# Sequence changes in a nanobody designed against citrate lyase acyl carrier protein 2

The target was citrate lyase acyl carrier protein 2 from Enterobacteriaceae.

Target sequence: MKIIKDALAGTLESSDVMIRIGPSSEPGIRLELESLVKQQFGAAIEQVVRETLAKLGVERALVSVDDKGALECILRARVQAAALRAAEQTEIQWSAL

Starting nanobody, numbered sequentially like the target: DVQLVESGGGLVNPGGSLRLSCAASGRDLSAYVMGWFRQAPGKEREFVVAIGLLGKTYDAVSLEGRFTISRDNAKNTVYLQINSLRPEDTAVYYCASGEFQDTSTIYREEAYDYWGQGTLVTVSS

Folding the sequences together gives this model.
């Protein structure tokens, strides 16, 4: 999956997370993290973001995470939504064509 | 190799404004943190402002919002707009570039691996 434009998902409300994704001229996932629980859970949040993008086949992106205490399932859903929007994907193609 | 070249420094009157530029080569600034630091005579270099990924900005609270960073990706250049200049703003201003790892470290010199030569801003009375 190729990131081709800037996109976002989520909110800055309590218990949510704002995910922004954009194209990168550099290889890899470049991640910027802010979180209310960063010192205790920052590594876990980063791992969920990177794992979610890896499962989507995203190998190159700029990512900004602003976490207001989101549950892991919310974080994962916001990353997926932002990535699909940034790749201009509205449906997942399940065919091996 | 990464090179950062600051320009736009000079002598200005108190209350004036100045715009500094930092042109980069060897690194695409959109994928990195860019920061401005300053060093007044006889003082340690201090953080002024930075711009991170996707246009997020970070500023020193003590500078009261008088310093604004922006980035022009097409020119691979960052800018520092300095408004309401005061004599205590007299310093050498440095542009720096680094990889973003943690917002708690963006304010520290250790987060930045490439530095410009500096440009002098003098605010006269």
């Amino acid at each position: 999956m190729k990131i081709i434009k800037d996109a976002l998902a989520g909110t800055l409300e309590s218990s949510d997370v704002m995910i922004r994704i954009g194209p990168s001229s550099e290889p890899g996932i470049r991640l910027e993290l802010e979180s209310l629980v960063k010192q205790q859970f920052g590594a876990a949040i980063e791992q969920v973001v990177r794992e979610t993008l890896a499962k989507l086949g995203v190998e190159r992106a700029l990512v900004s995470v602003d976490d207001k205490g989101a549950l892991e399932c919310i974080l994962r859903a916001r990353v997926q939504a932002a990535a699909l929007r940034a790749a201009e994907q509205t449906e997942i193609q399940w065919s091996a064509l | 190799d990464v090179q950062l070249v600051e320009s736009g420094g000079g002598l200005v009157n108190p209350g004036g404004s100045l715009r500094l530029s930092c042109a980069a080569s060897g690194r695409d600034l959109s994928a990195y943190v860019m920061g401005w630091f300053r060093q007044a005579p006889g003082k340690e270099r201090e953080f002024v402002v930075a711009i991170g990924l996707l246009g997020k900005t970070y500023d020193a609270v003590s500078l009261e919002g008088r310093f604004t960073i922006s980035r022009d990706n097409a020119k691979n250049t960052v800018y520092l707009q300095i408004n309401s200049l005061r004599p205590e703003d007299t310093a050498v201003y440095y542009c720096a570039s680094g990889e973003f790892q943690d917002t708690s470290t963006i304010y520290r010199e250790e987060a930045y691996d490439y530095w410009g030569q500096g440009t002098l801003v003098t605010v006269s009375s």

All effects on binding were estimated from computed structures, and none was tested experimentally.

## 1. Y32G

Binder Y32, in CDR1, lay against target E26 and R30 and was changed to glycine. Predicted affinity fell sharply, and the starting design remained the template. The variant could not be placed reliably on the target. Glycine removed the side chain and may also have made the loop too flexible.

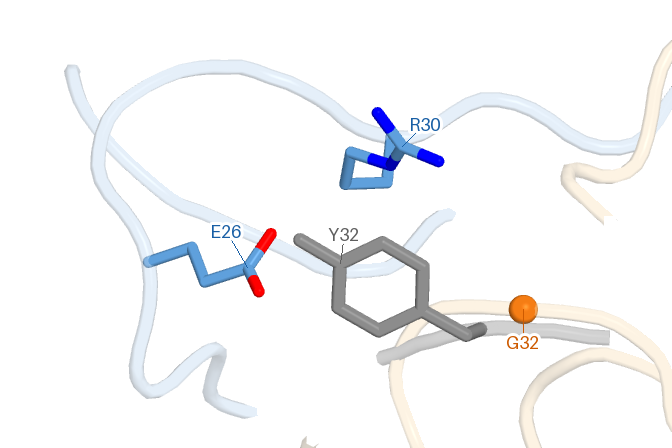
Y32G beside target E26 and R30, with the old side chain gray, the new residue orange and target residues blue. Dashes in these pictures mark polar contacts in a single prediction; the text counts only contacts that most of the models share.

## 2. L54F and K56R

In CDR2, L54 touched target R20, I21 and L62, while K56 touched target E32 and formed salt bridges with E34 and D66. With phenylalanine and arginine in their places, the variant ranked better and became the template. F54 kept the leucine's contacts and added target D6, G22, V63 and S64. R56 rested against target E34 and paired with D66. The ring probably covered the target's strands more fully, although neither change was tested alone.

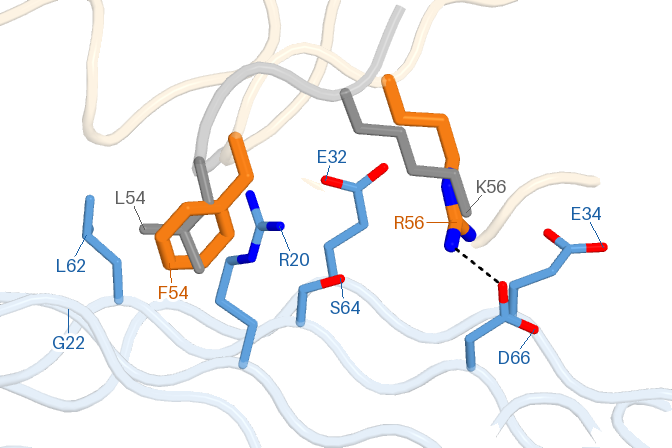
L54F and K56R with target R20, G22, E32, E34, L62, S64 and D66.

## 3. G52L and S104T

G52 in CDR2 only grazed target E32, as S104 in CDR3 did target K38. Enlarging both was predicted to be harmful. L52 pressed against E32, and T104 had no lasting contact. Binder R56 lost its contact with target E34, while binder Y58 and T103 lost hydrogen bonds to E32 and K38, respectively. The added bulk may have displaced these neighbors.

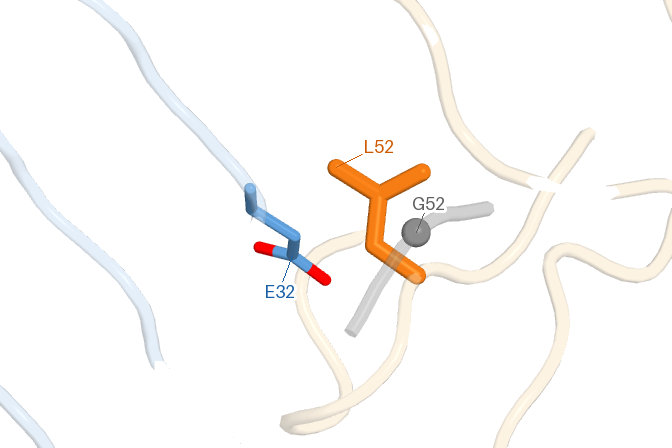
G52L beside target E32.

## 4. Y32L and F54W

Leucine replaced binder Y32, which touched target E26 and hydrogen-bonded to R30, and tryptophan replaced F54 on the target patch around I21 and L62. The variant ranked far worse than the template. No dependable binding arrangement emerged. Tryptophan may have been too large, or leucine poorly suited to charged neighbors, but the effects could not be separated.

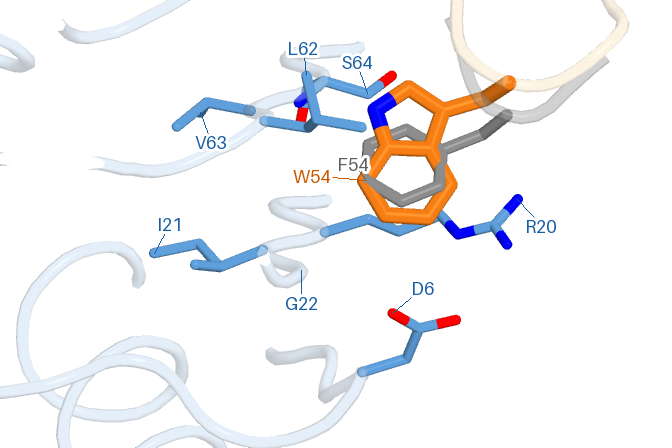
F54W with target D6, R20, I21, G22, L62, V63 and S64.

## 5. A31P and F54N

A31 in CDR1, which touched target E26, became proline, and F54 on the target's I21/L62 patch became asparagine. The modelled interface deteriorated severely, leaving the nanobody's position uncertain. A small polar amide would probably cover the patch less well than a phenyl ring, and proline could also have distorted CDR1.

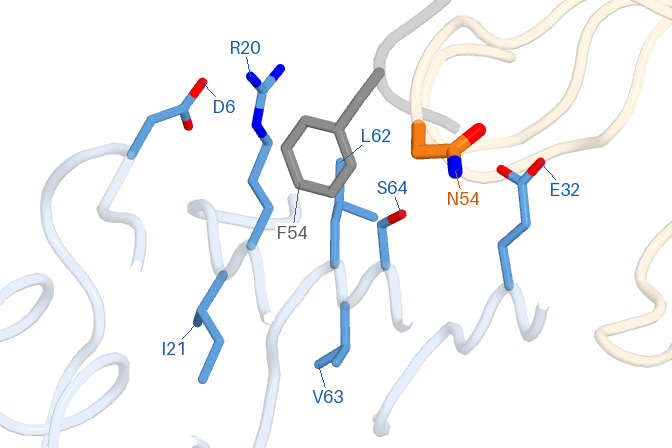
F54N superimposed on the template's pose, near target D6, R20, I21, E32 and L62 to S64.

## 6. F54N and F100I

The same change at the target's I21/L62 patch was paired with isoleucine at CDR3 residue F100, which touched target E32. Predicted affinity dropped steeply, and no reliable complex was obtained. As the change shared with the previous variant, F54N was the likelier cause.

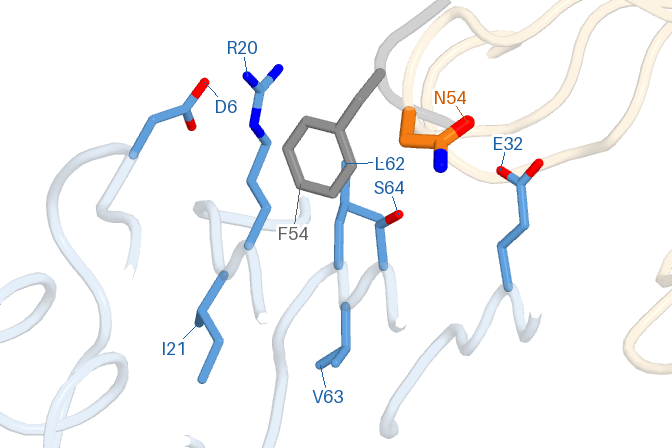
F54N overlaid on the template's pose, with target residues including R20, I21 and L62.

## 7. R56I and Y58H

Binder R56 touched target E34 and formed a salt bridge with D66, while binder Y58 hydrogen-bonded to target E32. Changing them to isoleucine and histidine gave a variant that ranked worse. I56 merely brushed target E32 and S64, and H58 brushed E32 and E34. This acidic surface appeared to prefer a positive charge and a hydrogen-bond donor with enough reach.

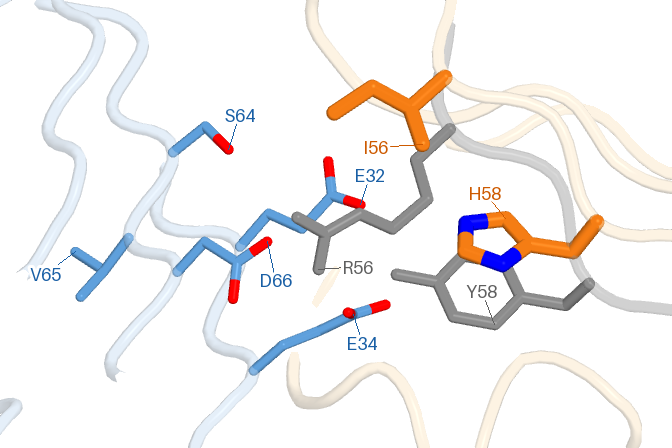
R56I and Y58H with target E32, E34, S64, V65 and D66.

## 8. Y32R and F100A

Arginine replaced binder Y32 beside target E26 and R30, and alanine replaced F100 beside target E32. Together the changes were predicted to be harmless but offered no gain, so the template was kept. R32 made no persistent contact, A100 still touched E32, and binder R27 gained a salt bridge with target E26. That bridge may have offset the lost tyrosine contacts. In this combination, neither ring was indispensable.

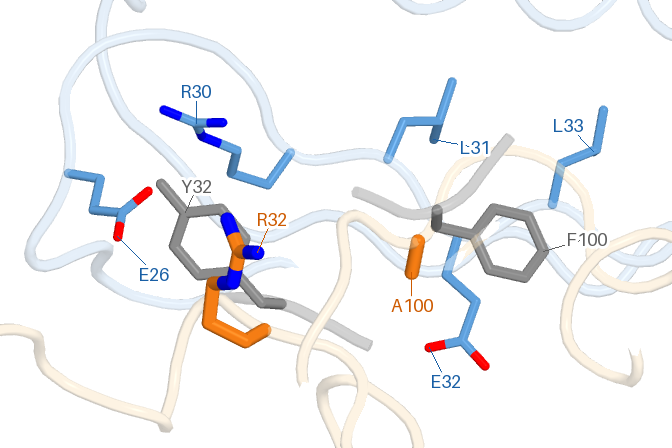
Y32R and F100A with target E26 and R30 to L33.

## 9. L53R

L53 in CDR2 lay against target R30 and E32, and its backbone hydrogen-bonded to E32. Arginine here was predicted to be very harmful, and the variant had no well-defined placement. A long, positive side chain probably fitted poorly into the leucine's space next to target R30, despite the nearby glutamate.

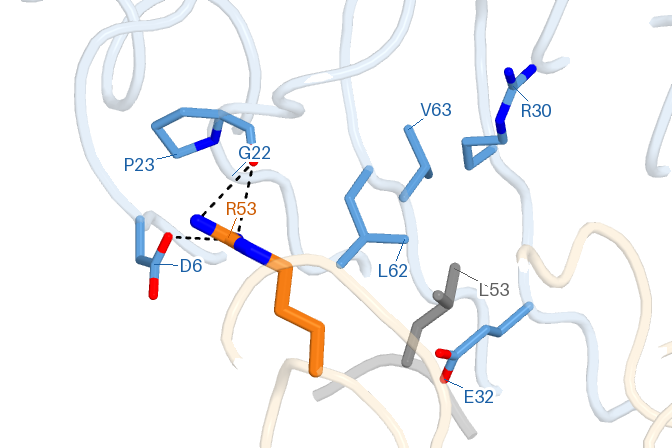
L53R with target D6, G22, P23, R30, E32, L62 and V63.

## 10. V33T and Q101V

Neither V33 in CDR1 nor Q101 in CDR3 consistently touched the target. With threonine and valine in their places, the modelled interface improved, and both changes entered the template. T33 hydrogen-bonded to target E32. V101 touched target L31 and E46 and formed a backbone-to-backbone hydrogen bond with L33, while binder E99 gained contact with target R30. Valine favors an extended backbone and may have helped CDR3 pair with the target strand, though its contribution was not isolated.

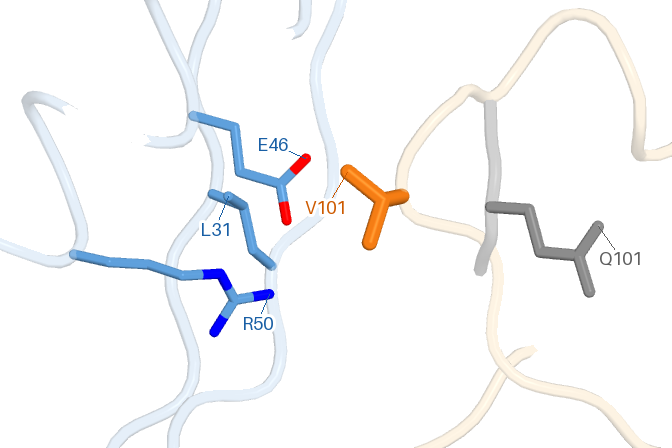
Q101V with target L31, E46 and R50.

## 11. A31Q and L53V

Binder A31, against target E26, became glutamine, and L53, against target R30, E32 and L62, became valine. The variant ranked far worse. Q31 made several hydrogen bonds, involving target P23, S25 and R30, but V53 retained only L62. Despite some gains elsewhere, binder D28 and T33 lost their hydrogen bonds to target S25 and E32. The new peripheral bonds apparently could not compensate for the lost hold on the target strand.

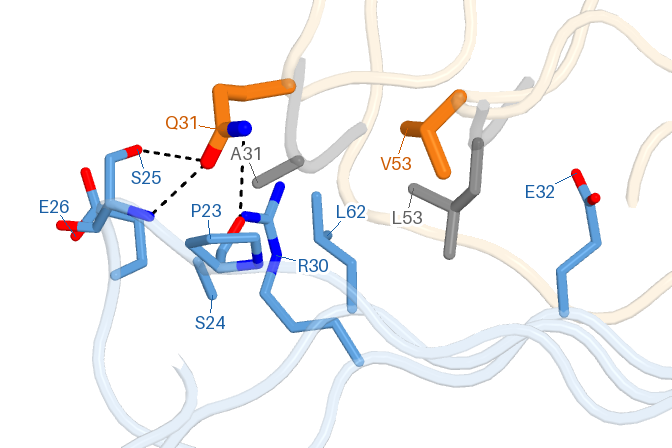
A31Q and L53V with target P23 to E26, R30, E32 and L62.

## 12. Y32E and F100Y

Glutamate replaced binder Y32, which contacted target E26 and R30, and tyrosine replaced F100, which now only skimmed target L31 and E32. Predicted affinity fell. The new glutamate formed a salt bridge with R30, and Y100 touched L31. However, binder R27 came close to the like-charged R30, binder T33 and V101 lost their hydrogen bonds, and L53 left target L62. These disturbances probably outweighed the new ion pair.

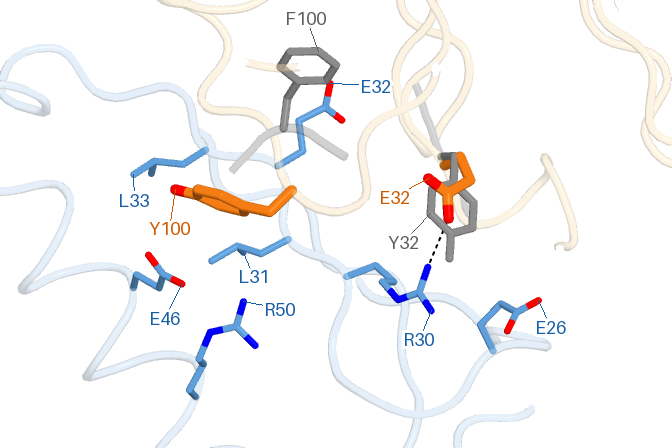
Y32E and F100Y with target E26, R30 to L33, E46 and R50.

## 13. F100I

Binder F100, in marginal contact with target L31 and E32, was changed to isoleucine on its own. The variant ranked better and became the template. I100 was just as marginal. Binder R56 gained a salt bridge with target E34, while T33 lost its bond to target E32 and V101 its contact with target E46. These contacts did not clearly explain the gain, but the result further implicated F54N in variant 6.

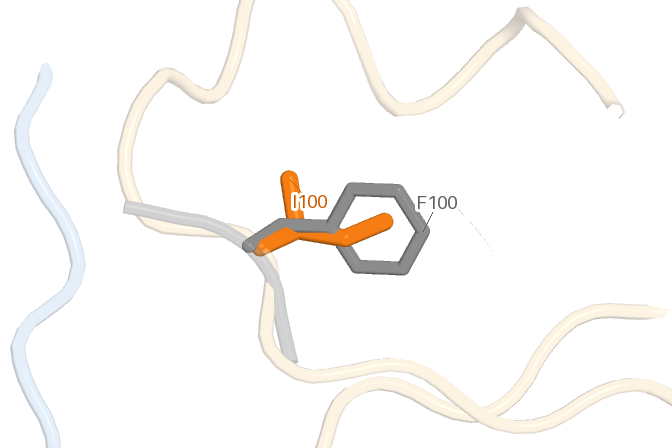
F100I, with no target residue close enough to be drawn.

## 14. F54N and Y58S

Asparagine replaced binder F54 on the target's I21/L62 patch, and serine replaced Y58, the hydrogen-bond partner of target E32. The modelled interface deteriorated greatly, with no trustworthy placement. All three variants containing F54N behaved this way, suggesting a need for a hydrophobic side chain there, although each carried a second change. Serine was probably also too short to reach E32.

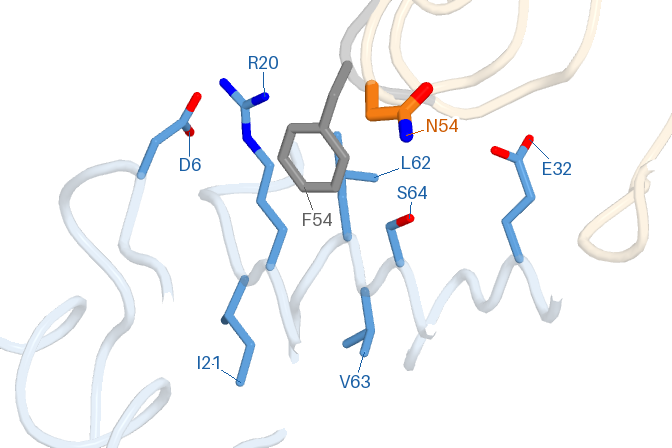
F54N laid onto the template's pose, near target D6, R20, I21, E32 and L62 to S64.

## 15. T103V and T105L

In CDR3, T103 touched target E32 and hydrogen-bonded to the L33 backbone through both its backbone and its side chain, whereas T105 had no stable contact. Changing them to valine and leucine left predicted affinity about level, and the template was retained. V103 kept the backbone bond and touched target E32, L33 and E34. Binder R56 lost its bridge to target D66, and Y58 its bond to target E32. Added packing may have balanced the polar losses.

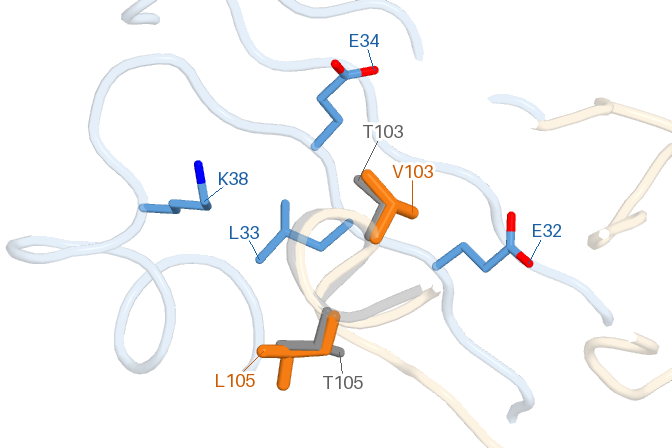
T103V and T105L with target E32, L33, E34 and K38.

## 16. L29S and D102Y

L29 in CDR1, which had no sustained target contact, became serine, and D102 in CDR3, which formed a salt bridge with target K38, became tyrosine. Predicted affinity rose, and both changes were kept. S29 likewise lacked steady contact, while Y102 lay against target L33 and G42 and hydrogen-bonded to E46. A ring spanning the target's strand and helix plausibly offered more than the salt bridge, although an indirect effect of L29S could not be excluded.

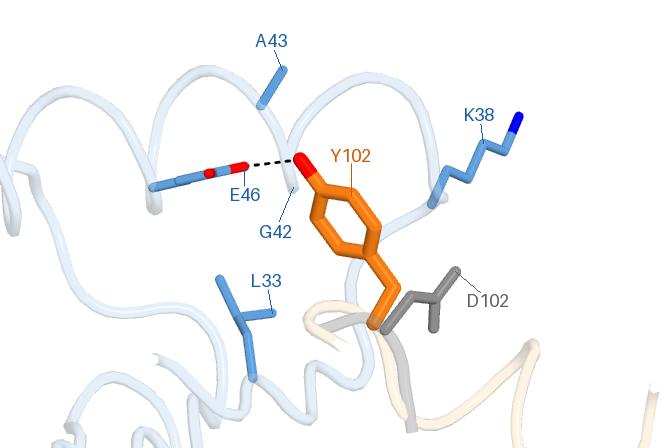
D102Y with target L33, K38, G42, A43 and E46.

## Final design and target preferences

Variant 16 was the best overall and ranked far better than the start, with a confidently modelled interface. It carried L29S, V33T, L54F, K56R, F100I, Q101V and D102Y.

Final sequence: DVQLVESGGGLVNPGGSLRLSCAASGRDSSAYTMGWFRQAPGKEREFVVAIGLFGRTYDAVSLEGRFTISRDNAKNTVYLQINSLRPEDTAVYYCASGEIVYTSTIYREEAYDYWGQGTLVTVSS

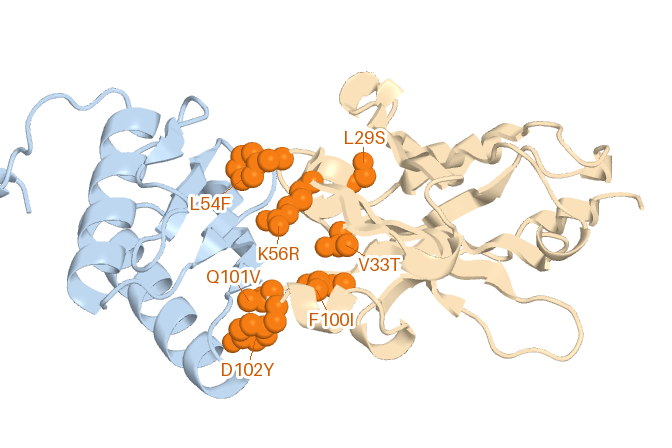
The final complex, with the target pale blue, the binder pale orange and side chains that differ from the start as orange spheres.

The predictions favored a hydrophobic pair in CDR2, with L53 against target R30 to E32 and F54 across the I21/L62 patch. Beside it, they favored a positive R56 facing target E34 and D66, and a long hydrogen-bond donor, Y58, reaching target E32.

In CDR3, the preferred design paired the backbones of V101 and T103 with target L33, extended the aromatic Y102 to the target's helix, and matched the acidic E99 with target R30. Isoleucine was preferred to phenylalanine at position 100 despite little contact. In CDR1, D28, the small A31 and Y32 engaged target S25, E26 and R30.

The clearest changes to avoid were Y32G and L53R, each predicted to be very harmful alone. Combined changes also argued against shortening binder residue 53, placing asparagine or tryptophan at 54, adding bulk at 52, or removing the polar contacts of 56 and 58.